The target is a Bro-N domain-containing protein from Microbacteriaceae, or possibly one domain of it: MWPAWFPASCPPTDAVPASGVFYRLAANNPPVEEDFRSWMEEEMLGLRRRTWSVGRDCQASACSVFDDEAEVLRLREASGATRSRSVVSGDITGSGVMKHTPSGRNASHHSWWRPLNDTAWTRFA

The starting binder is a nanobody (VHH) of 112 residues: EVQLVESGGGLVQAGGSLRLSCVASGITVSTSILAWYRQPPGNERDWVATIVGEETYYADSVKGRFTVSRDNAKNTLYLQMNSLEPEDTATYYCWDIRNKIWGQGTLVTVSS

Computed backbone of the complex, before any changes:
Amino acid sequence: MWPAWFPASCPPTDAVPASGVFYRLAANNPPVEEDFRSWMEEEMLGLRRRTWSVGRDCQASACSVFDDEAEVLRLREASGATRSRSVVSGDITGSGVMKHTPSGRNASHHSWWRPLNDTAWTRFA
Amino acid sequence: EVQLVESGGGLVQAGGSLRLSCVASGITVSTSILAWYRQPPGNERDWVATIVGEETYYADSVKGRFTVSRDNAKNTLYLQMNSLEPEDTATYYCWDIRNKIWGQGTLVTVSS
């Protein structure tokens, strides 16, 4: 069951069942559930106004994860805002759906649509 | 074209109540993600509340005093504001999160 704030036709029909180990930056160590918020969640909770293109609401509703730790380490070092974050990893198998959504220098980027009451985030460390 | 028009602002004494309306056109309020923001004089716009589906979310500063709701037949978003404080003085805006459209705003002034 998907969160009520997912847009229509989201997740996309070409997403596959989530599986495998992925990496992400987390502000908390150990991570907490808030570390896995999508851009859409951050906006609707007033935590951060984000900009994405009209028509990208579905991808903005996903949690960004990466299959390459080195890529996440580069992302951490790219900005003063992220340098203090931890690189965490976890197995997302069985929780929702995913799609490989590479962009620019982020070749290992995946979109992970987390189901309502997802507990896979607790596997990240 | 998406349009959002706020109304219901005015002058109210501290401790009082006020109900703001945001009439929408070009979208269906029942299936939209809509928010209220406010801009105190000389400050940035601050998030107040969001409604999506049957879920509502509130800033800590208004939780328990403000209630966001909608009337689907009138395609209107509401903000019920109770126990108003001078710090609630601001121009209040509705915001369509997906379309990135602001309303024109309605001024609320809370006097002590």

The site comprises the target's helical residues Met40, Glu43, Met44, Leu45 and Asp57, with loop residues including Ala4, Trp5, Gly46, Thr51, Trp52 and Val54. The starting nanobody meets it through Ile33 of CDR1, Thr50, Val52 and Tyr57 of CDR2, and Trp95, Ile97, Arg98 and Lys100 of CDR3. Its framework also takes part, with Tyr37 against target Arg49 and Trp47 against target Leu45 and Gly46. Numbering is sequential along each chain and follows no antibody scheme. All structures and outcomes are computed, and verdicts on binding describe the quality of a predicted interface, untested by experiment.

The first mutant carries Val52Phe in CDR2, where the valine touches only target Trp5. It outperforms the starting design in silico and becomes the best design so far. The phenyl ring reaches target Ala4 and Met44 as well as Trp5, and probably helps by bridging the N-terminal loop and the helix. Nearby, binder Ile33 shifts from Trp5 to Met44, while binder Tyr57 loses contact with Met44 and binder Arg98 with target Pro7.

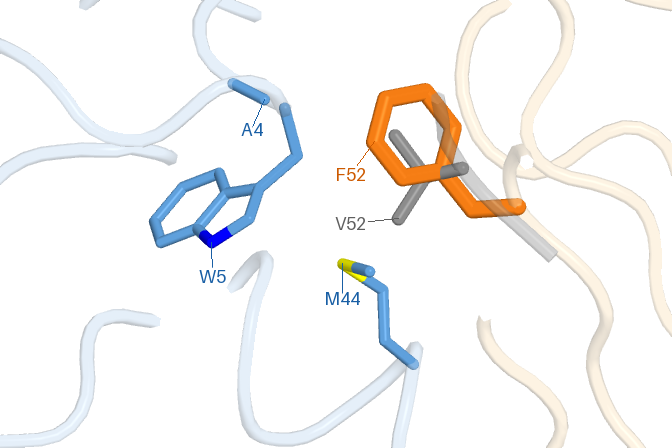
Val52Phe is shown with the old side chain in gray, the new one in orange, and target Ala4, Trp5 and Met44 in blue. The close-ups each come from a single predicted structure, whose polar contacts are dashed; the text counts only contacts that most of the models share.

Phe52Tyr adds a hydroxyl to the ring that lies against target Ala4, Trp5 and Met44. The change is expected to reduce affinity, and phenylalanine stays. Tyrosine keeps the first two contacts and hydrogen-bonds to the Ala4 backbone but no longer touches Met44, which suggests that the new bond does not repay the lost nonpolar packing.

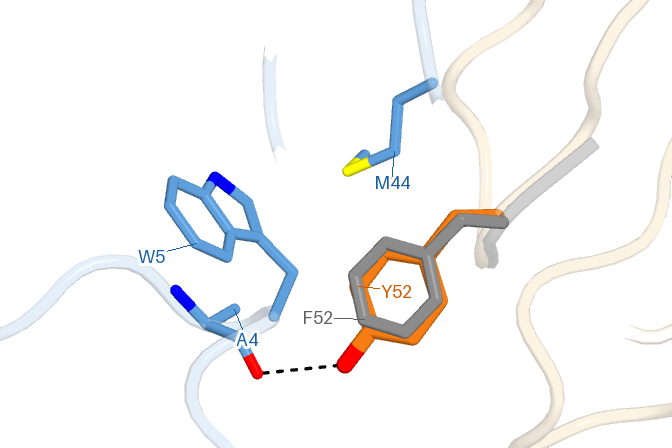
Phe52Tyr is shown beside target Ala4, Trp5 and Met44.

Phe52Trp places a larger ring at the same junction of target Ala4, Trp5 and Met44. This mutant underperforms the best design so far by a wide margin in silico. Tryptophan touches all three residues, so the contacts alone do not explain the result; the indole may be too bulky to settle comfortably.

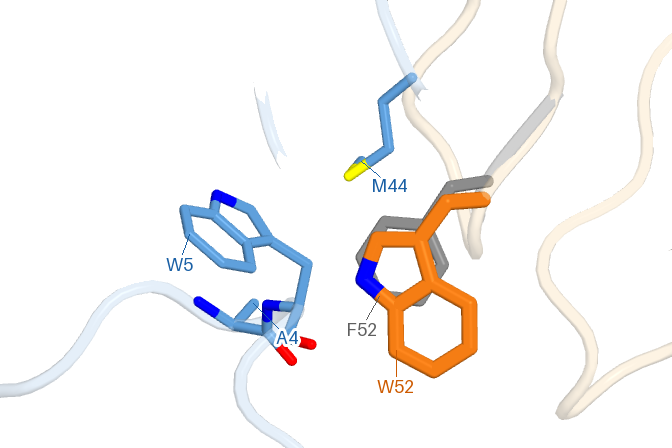
Target Ala4, Trp5 and Met44 surround the Phe52Trp change.

Thr50Asp alters a CDR2 threonine that rests on target Met44 and hydrogen-bonds to its backbone. It is predicted to diminish binding sharply and is set aside. The mutant cannot be placed reliably on the target. If the threonine hydroxyl donates its hydrogen to a backbone carbonyl, a carboxylate could not take over that role and would be costly to bury.

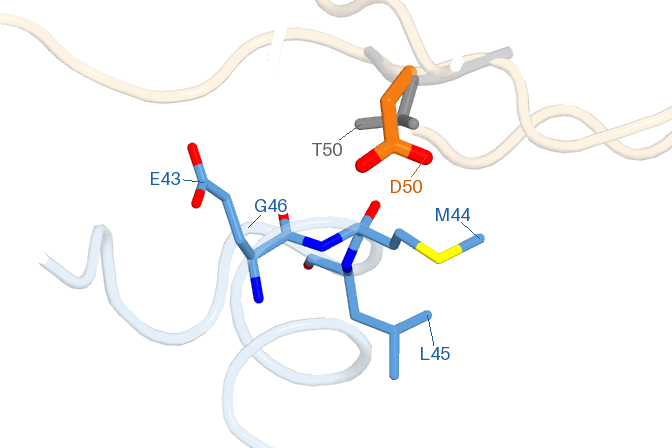
Thr50Asp is overlaid on the earlier design's pose, with target Glu43, Met44, Leu45 and Gly46.

Thr50Asn offers a neutral amide in place of the hydroxyl that bonds to the target's Met44 backbone. The change is predicted to be very harmful, and no dependable binding geometry emerges. Charge is therefore unlikely to be the whole problem at this position, where the length and shape of the side chain probably matter too.

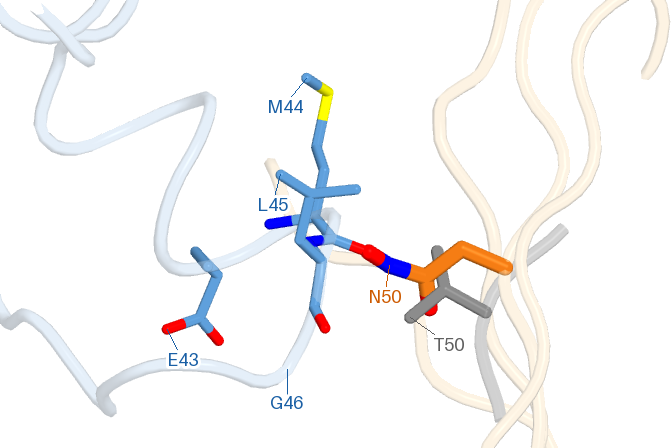
Thr50Asn appears alongside target Glu43, Met44, Leu45 and Gly46.

With Thr50Met, a flexible, nonpolar chain replaces the threonine against target Met44. A large loss of affinity is expected, and threonine is retained. The modelled complex is too uncertain to assign contacts, but methionine lacks the hydroxyl and may need more room than this spot allows.

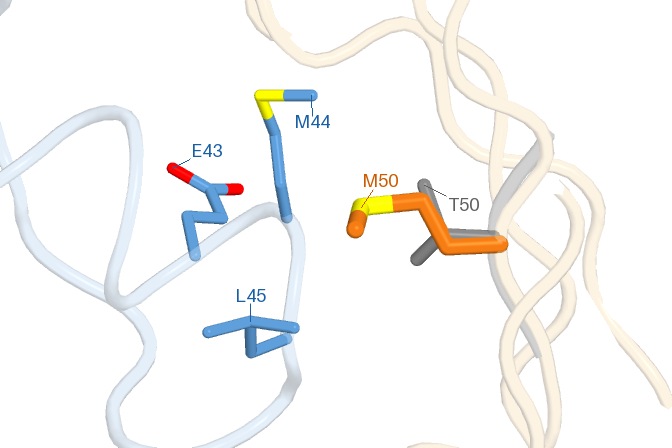
Thr50Met is laid onto the earlier design's pose near target Glu43, Met44 and Leu45.

Phe52Arg exchanges the ring touching target Ala4, Trp5 and Met44 for a long, cationic side chain. In silico the mutant underperforms severely and finds no well-defined position on the target. A plausible reason is that this largely nonpolar patch offers little compensation for stripping water from a guanidinium group.

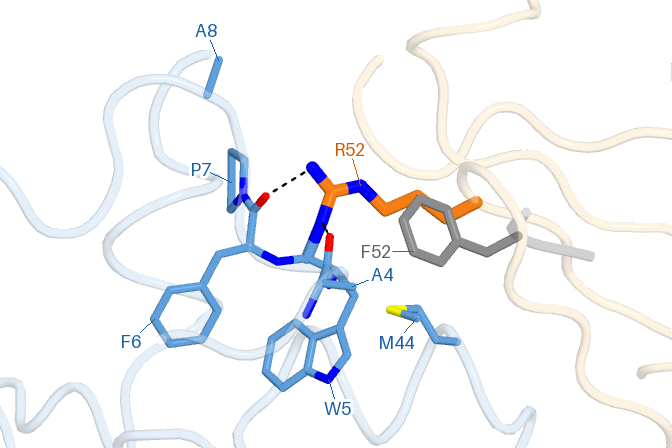
Phe52Arg is shown with target residues Ala4 through Ala8 and Met44.

Lys100Asn changes a CDR3 lysine that, in the best design so far, forms a salt bridge with target Glu43, hydrogen-bonds to the target's Arg50 backbone and lies along its Trp52 and Val54. The change is predicted to diminish binding greatly. No trustworthy pose results; asparagine is uncharged and probably too short to reproduce this mixture of polar and nonpolar contacts.

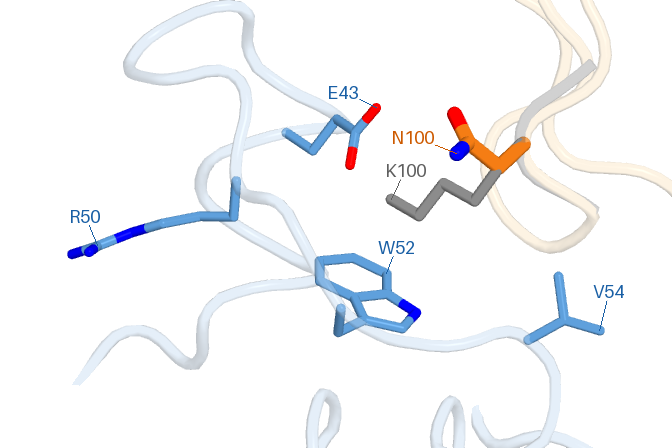
Lys100Asn is superimposed on the earlier design's pose, with target Glu43, Arg50, Trp52 and Val54.

Lys100Asp reverses the charge of the side chain paired with target Glu43. It is expected to reduce affinity substantially, so lysine stays. The nanobody adopts a different pose, in which its Asp100 touches target Met1 and Trp2 and hydrogen-bonds to the Trp2 backbone. Repulsion from Glu43, added to the loss of the long chain, may disfavor the original arrangement.

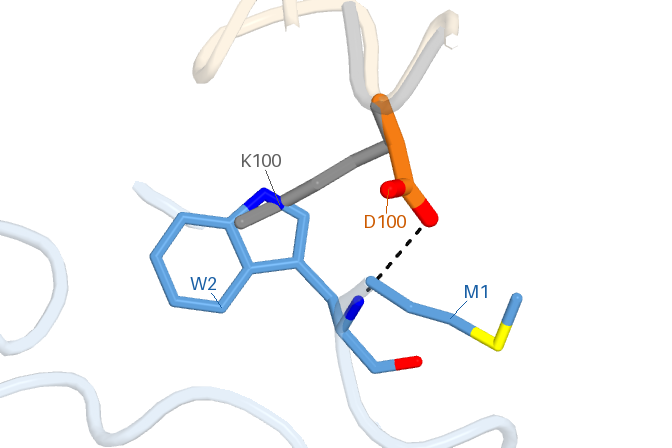
Lys100Asp is shown near target Met1 and Trp2, with the old binder laid onto the new pose.

Thr50Val keeps the branched shape that rests on target Met44 but swaps the hydrogen-bonding hydroxyl for a methyl group. The change is predicted to be strongly harmful. Valine still touches Met44, without the backbone bond. Binder Trp47 now bonds to that backbone and binder Ile33 regains target Trp5, but three binder–target pairs are lost: Phe52 with Ala4, Trp102 with Arg49, and the Lys100 salt bridge with Glu43. Because valine and threonine are so close in size, the hydroxyl itself seems to help seat the interface.

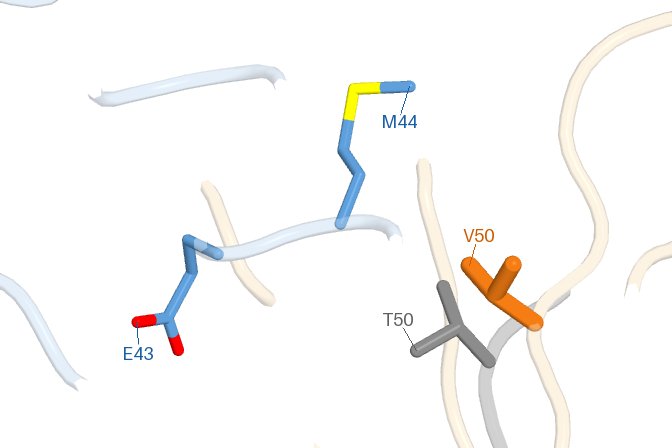
Thr50Val is shown against target Glu43 and Met44.

Tyr57Phe removes the hydroxyl from a CDR2 ring that leans on target Leu45. It is predicted to be harmless but brings no clear gain, and tyrosine is kept. Phenylalanine makes the same contact, suggesting that the ring does the work here.

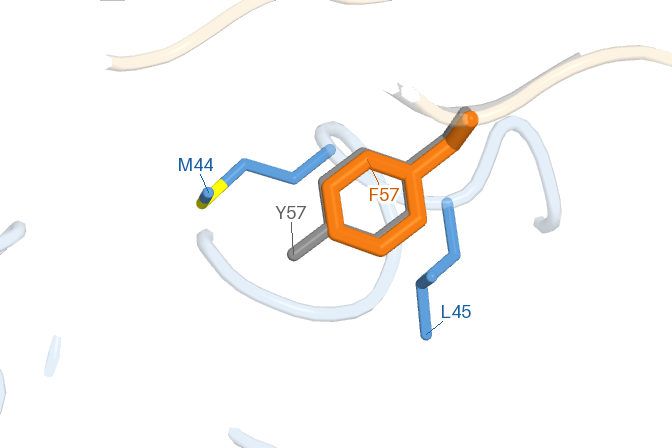
Tyr57Phe appears next to target Met44 and Leu45.

Thr50Lys introduces a long, positive side chain where threonine touches target Met44 and bonds to its backbone. The mutant underperforms heavily in silico, with no credible placement on the target. Lysine can donate hydrogen bonds, but its amine probably lies too far out to stand in for the hydroxyl.

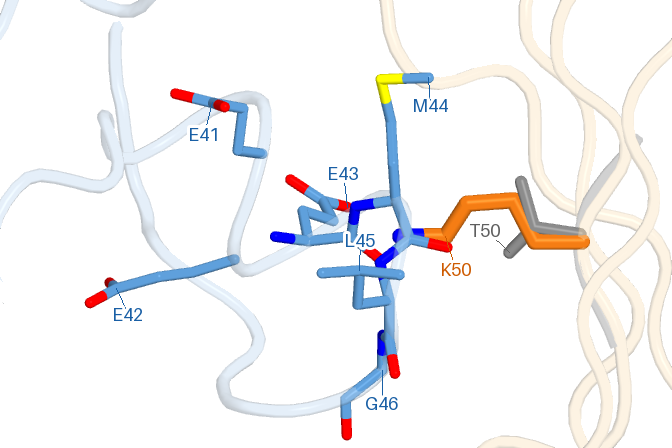
Thr50Lys is overlaid on the earlier design's pose, beside target residues Glu41 through Gly46.

Ile97Leu moves the branch point of a CDR3 side chain that currently touches target Glu43, Met44 and Trp52. The change is predicted to boost binding, making Val52Phe/Ile97Leu the best design so far. Leucine keeps Glu43 and Met44 and trades Trp52 for target Met40, apparently fitting the helix face better. Binder Lys100 gains packing and a hydrogen bond with target Thr51, which may also contribute. Its salt bridge to Glu43 disappears, as does the contact of binder Trp102 with target Arg49, so neither seems indispensable.

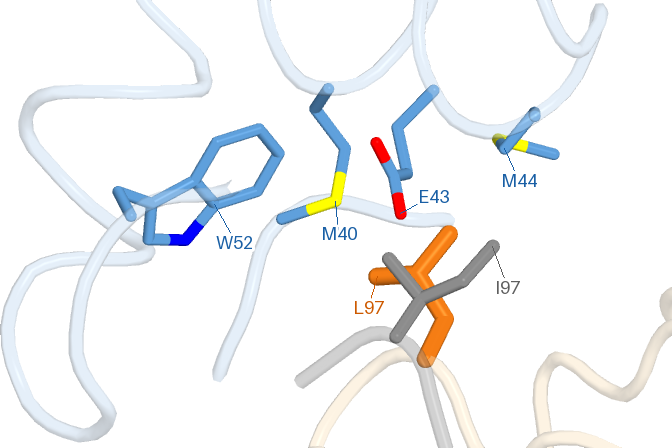
Ile97Leu is shown among target Met40, Glu43, Met44 and Trp52.

Tyr57Phe is now made in the Leu97 background, where the tyrosine still rests on target Leu45. Affinity is expected to remain about the same, and the change is not carried forward. The Leu45 contact again persists, consistent with a hydroxyl that adds little in either setting.

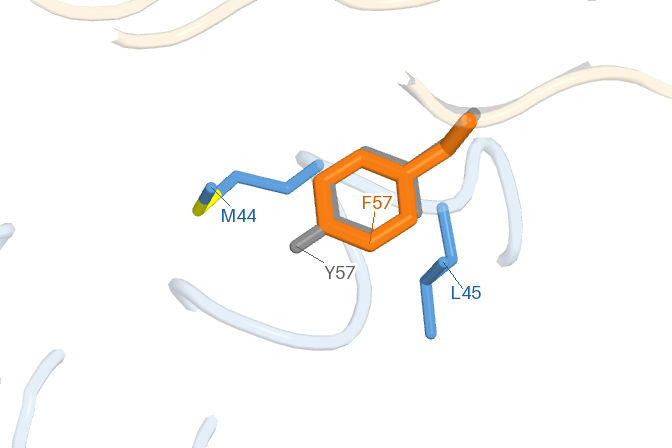
Target Met44 and Leu45 are drawn with the Tyr57Phe change.

Phe52Val restores the starting residue in place of the ring spanning target Ala4, Trp5 and Met44. The reversion is predicted to diminish binding steeply and is discarded. Valine reaches only Trp5. Binder Ile33, Tyr57 and Leu97 pick up target Trp5, Met44 and Trp52, respectively, but binder Trp95 loses its hydrogen bond to target Glu43 and binder Lys100 lets go of target Thr51. The phenyl ring thus appears to support contacts as far away as CDR3.

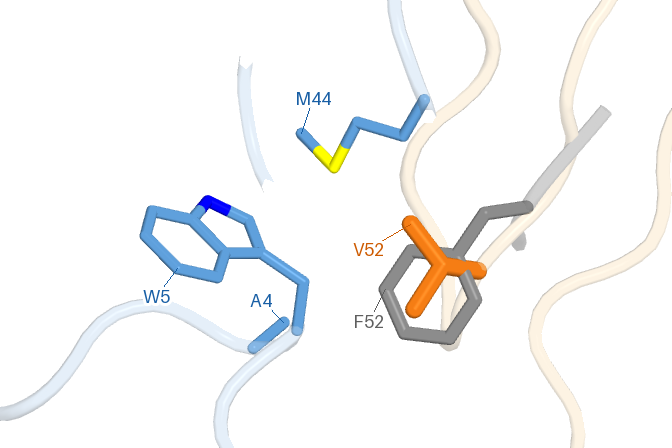
Phe52Val is shown facing target Ala4, Trp5 and Met44.

Leu97Tyr puts a phenol ring where leucine nestles against target Met40, Glu43 and Met44. The change is expected to reduce affinity greatly, and leucine stays. The prediction does not settle on a reliable complex. Since both isoleucine and leucine are accommodated, the larger, rigid ring probably crowds the helix.

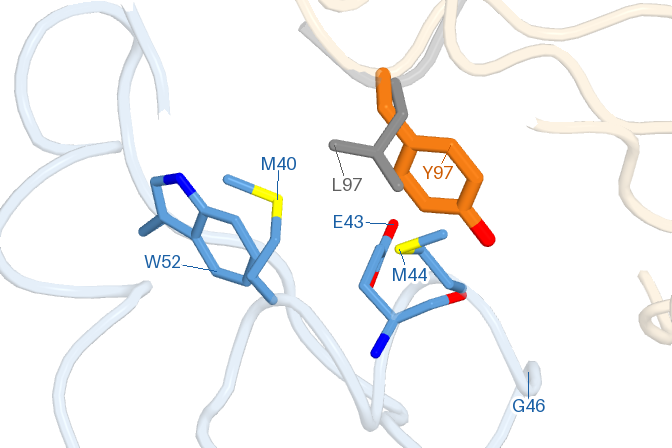
Leu97Tyr is laid onto the earlier design's pose, with target Met40, Glu43, Met44, Gly46 and Trp52.

Arg98Tyr replaces a CDR3 arginine that, in the best design so far, hydrogen-bonds to the backbone of target Trp5. The mutant underperforms in silico and is not adopted. Tyrosine also bonds to that backbone and adds a contact with target Met40, but binder Lys100 loses its hydrogen bond to target Thr51. That loss, or the removal of a positive charge, may outweigh the extra packing.

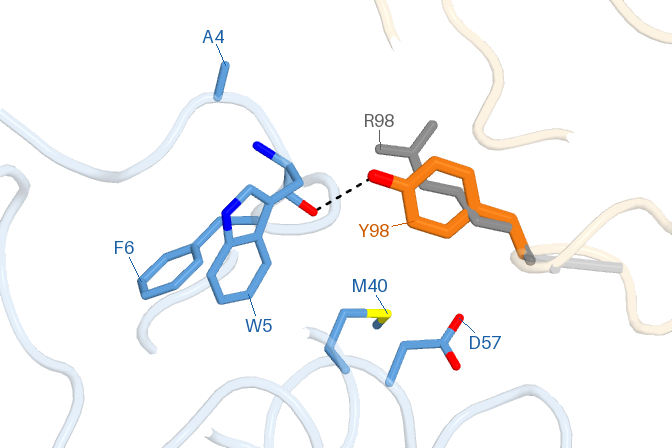
Arg98Tyr appears with target Ala4, Trp5, Phe6, Met40 and Asp57.

Lys100Val substitutes a short, nonpolar residue for the lysine that hydrogen-bonds to target Thr51 and lies against the target's Thr51, Trp52 and Val54. It is predicted to be highly harmful and leaves the binding mode unresolved. As with asparagine and aspartate, the likely deficit is lysine's reach, its charged amine, or both.

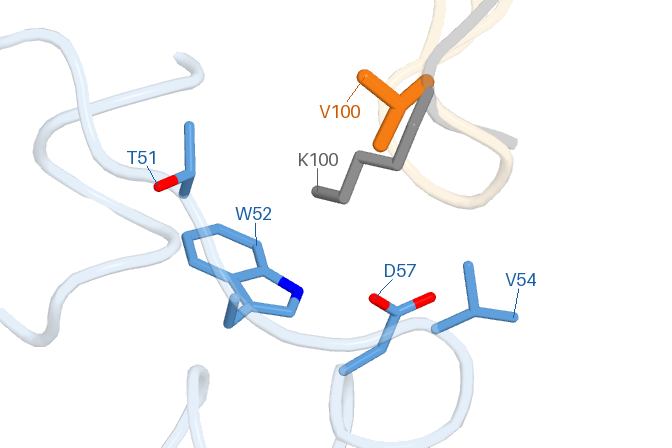
Lys100Val is shown near target Thr51, Trp52, Val54 and Asp57.

The best design overall is Val52Phe/Ile97Leu, which far outperforms the starting nanobody in silico, although its interface is predicted with only moderate confidence. Its sequence is: EVQLVESGGGLVQAGGSLRLSCVASGITVSTSILAWYRQPPGNERDWVATIFGEETYYADSVKGRFTVSRDNAKNTLYLQMNSLEPEDTATYYCWDLRNKIWGQGTLVTVSS

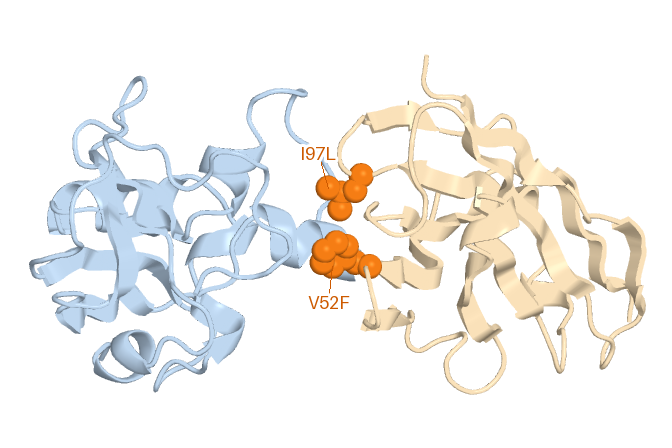
The whole final complex is shown with the target in pale blue, the binder in pale orange, and the changed side chains, Phe52 and Leu97, as orange spheres.

The predictions favor a binder that surrounds target Met44 with closely fitted side chains. Binder position 52 does best with phenylalanine, which links Met44 to the target's Ala4 and Trp5, and position 97 with leucine, which extends along the helix to Met40. Position 50 calls for threonine, whose small size and bond to the Met44 backbone seem to work together. Position 100 calls for the length and amine of lysine, reaching the target loop at Thr51, Trp52 and Val54. Arginine is preferred to tyrosine at position 98, while either tyrosine or phenylalanine at position 57 covers target Leu45. Binder Ile33, Trp47 and Trp95 complete the modelled interface, though no mutant tests their importance.

The predictions disfavor valine, tyrosine, tryptophan or arginine at binder position 52, a bulky ring at 97, short side chains at 100, and every replacement tried for Thr50. They also caution against judging a change by one added hydrogen bond or contact, since such a gain can come with losses elsewhere in the interface.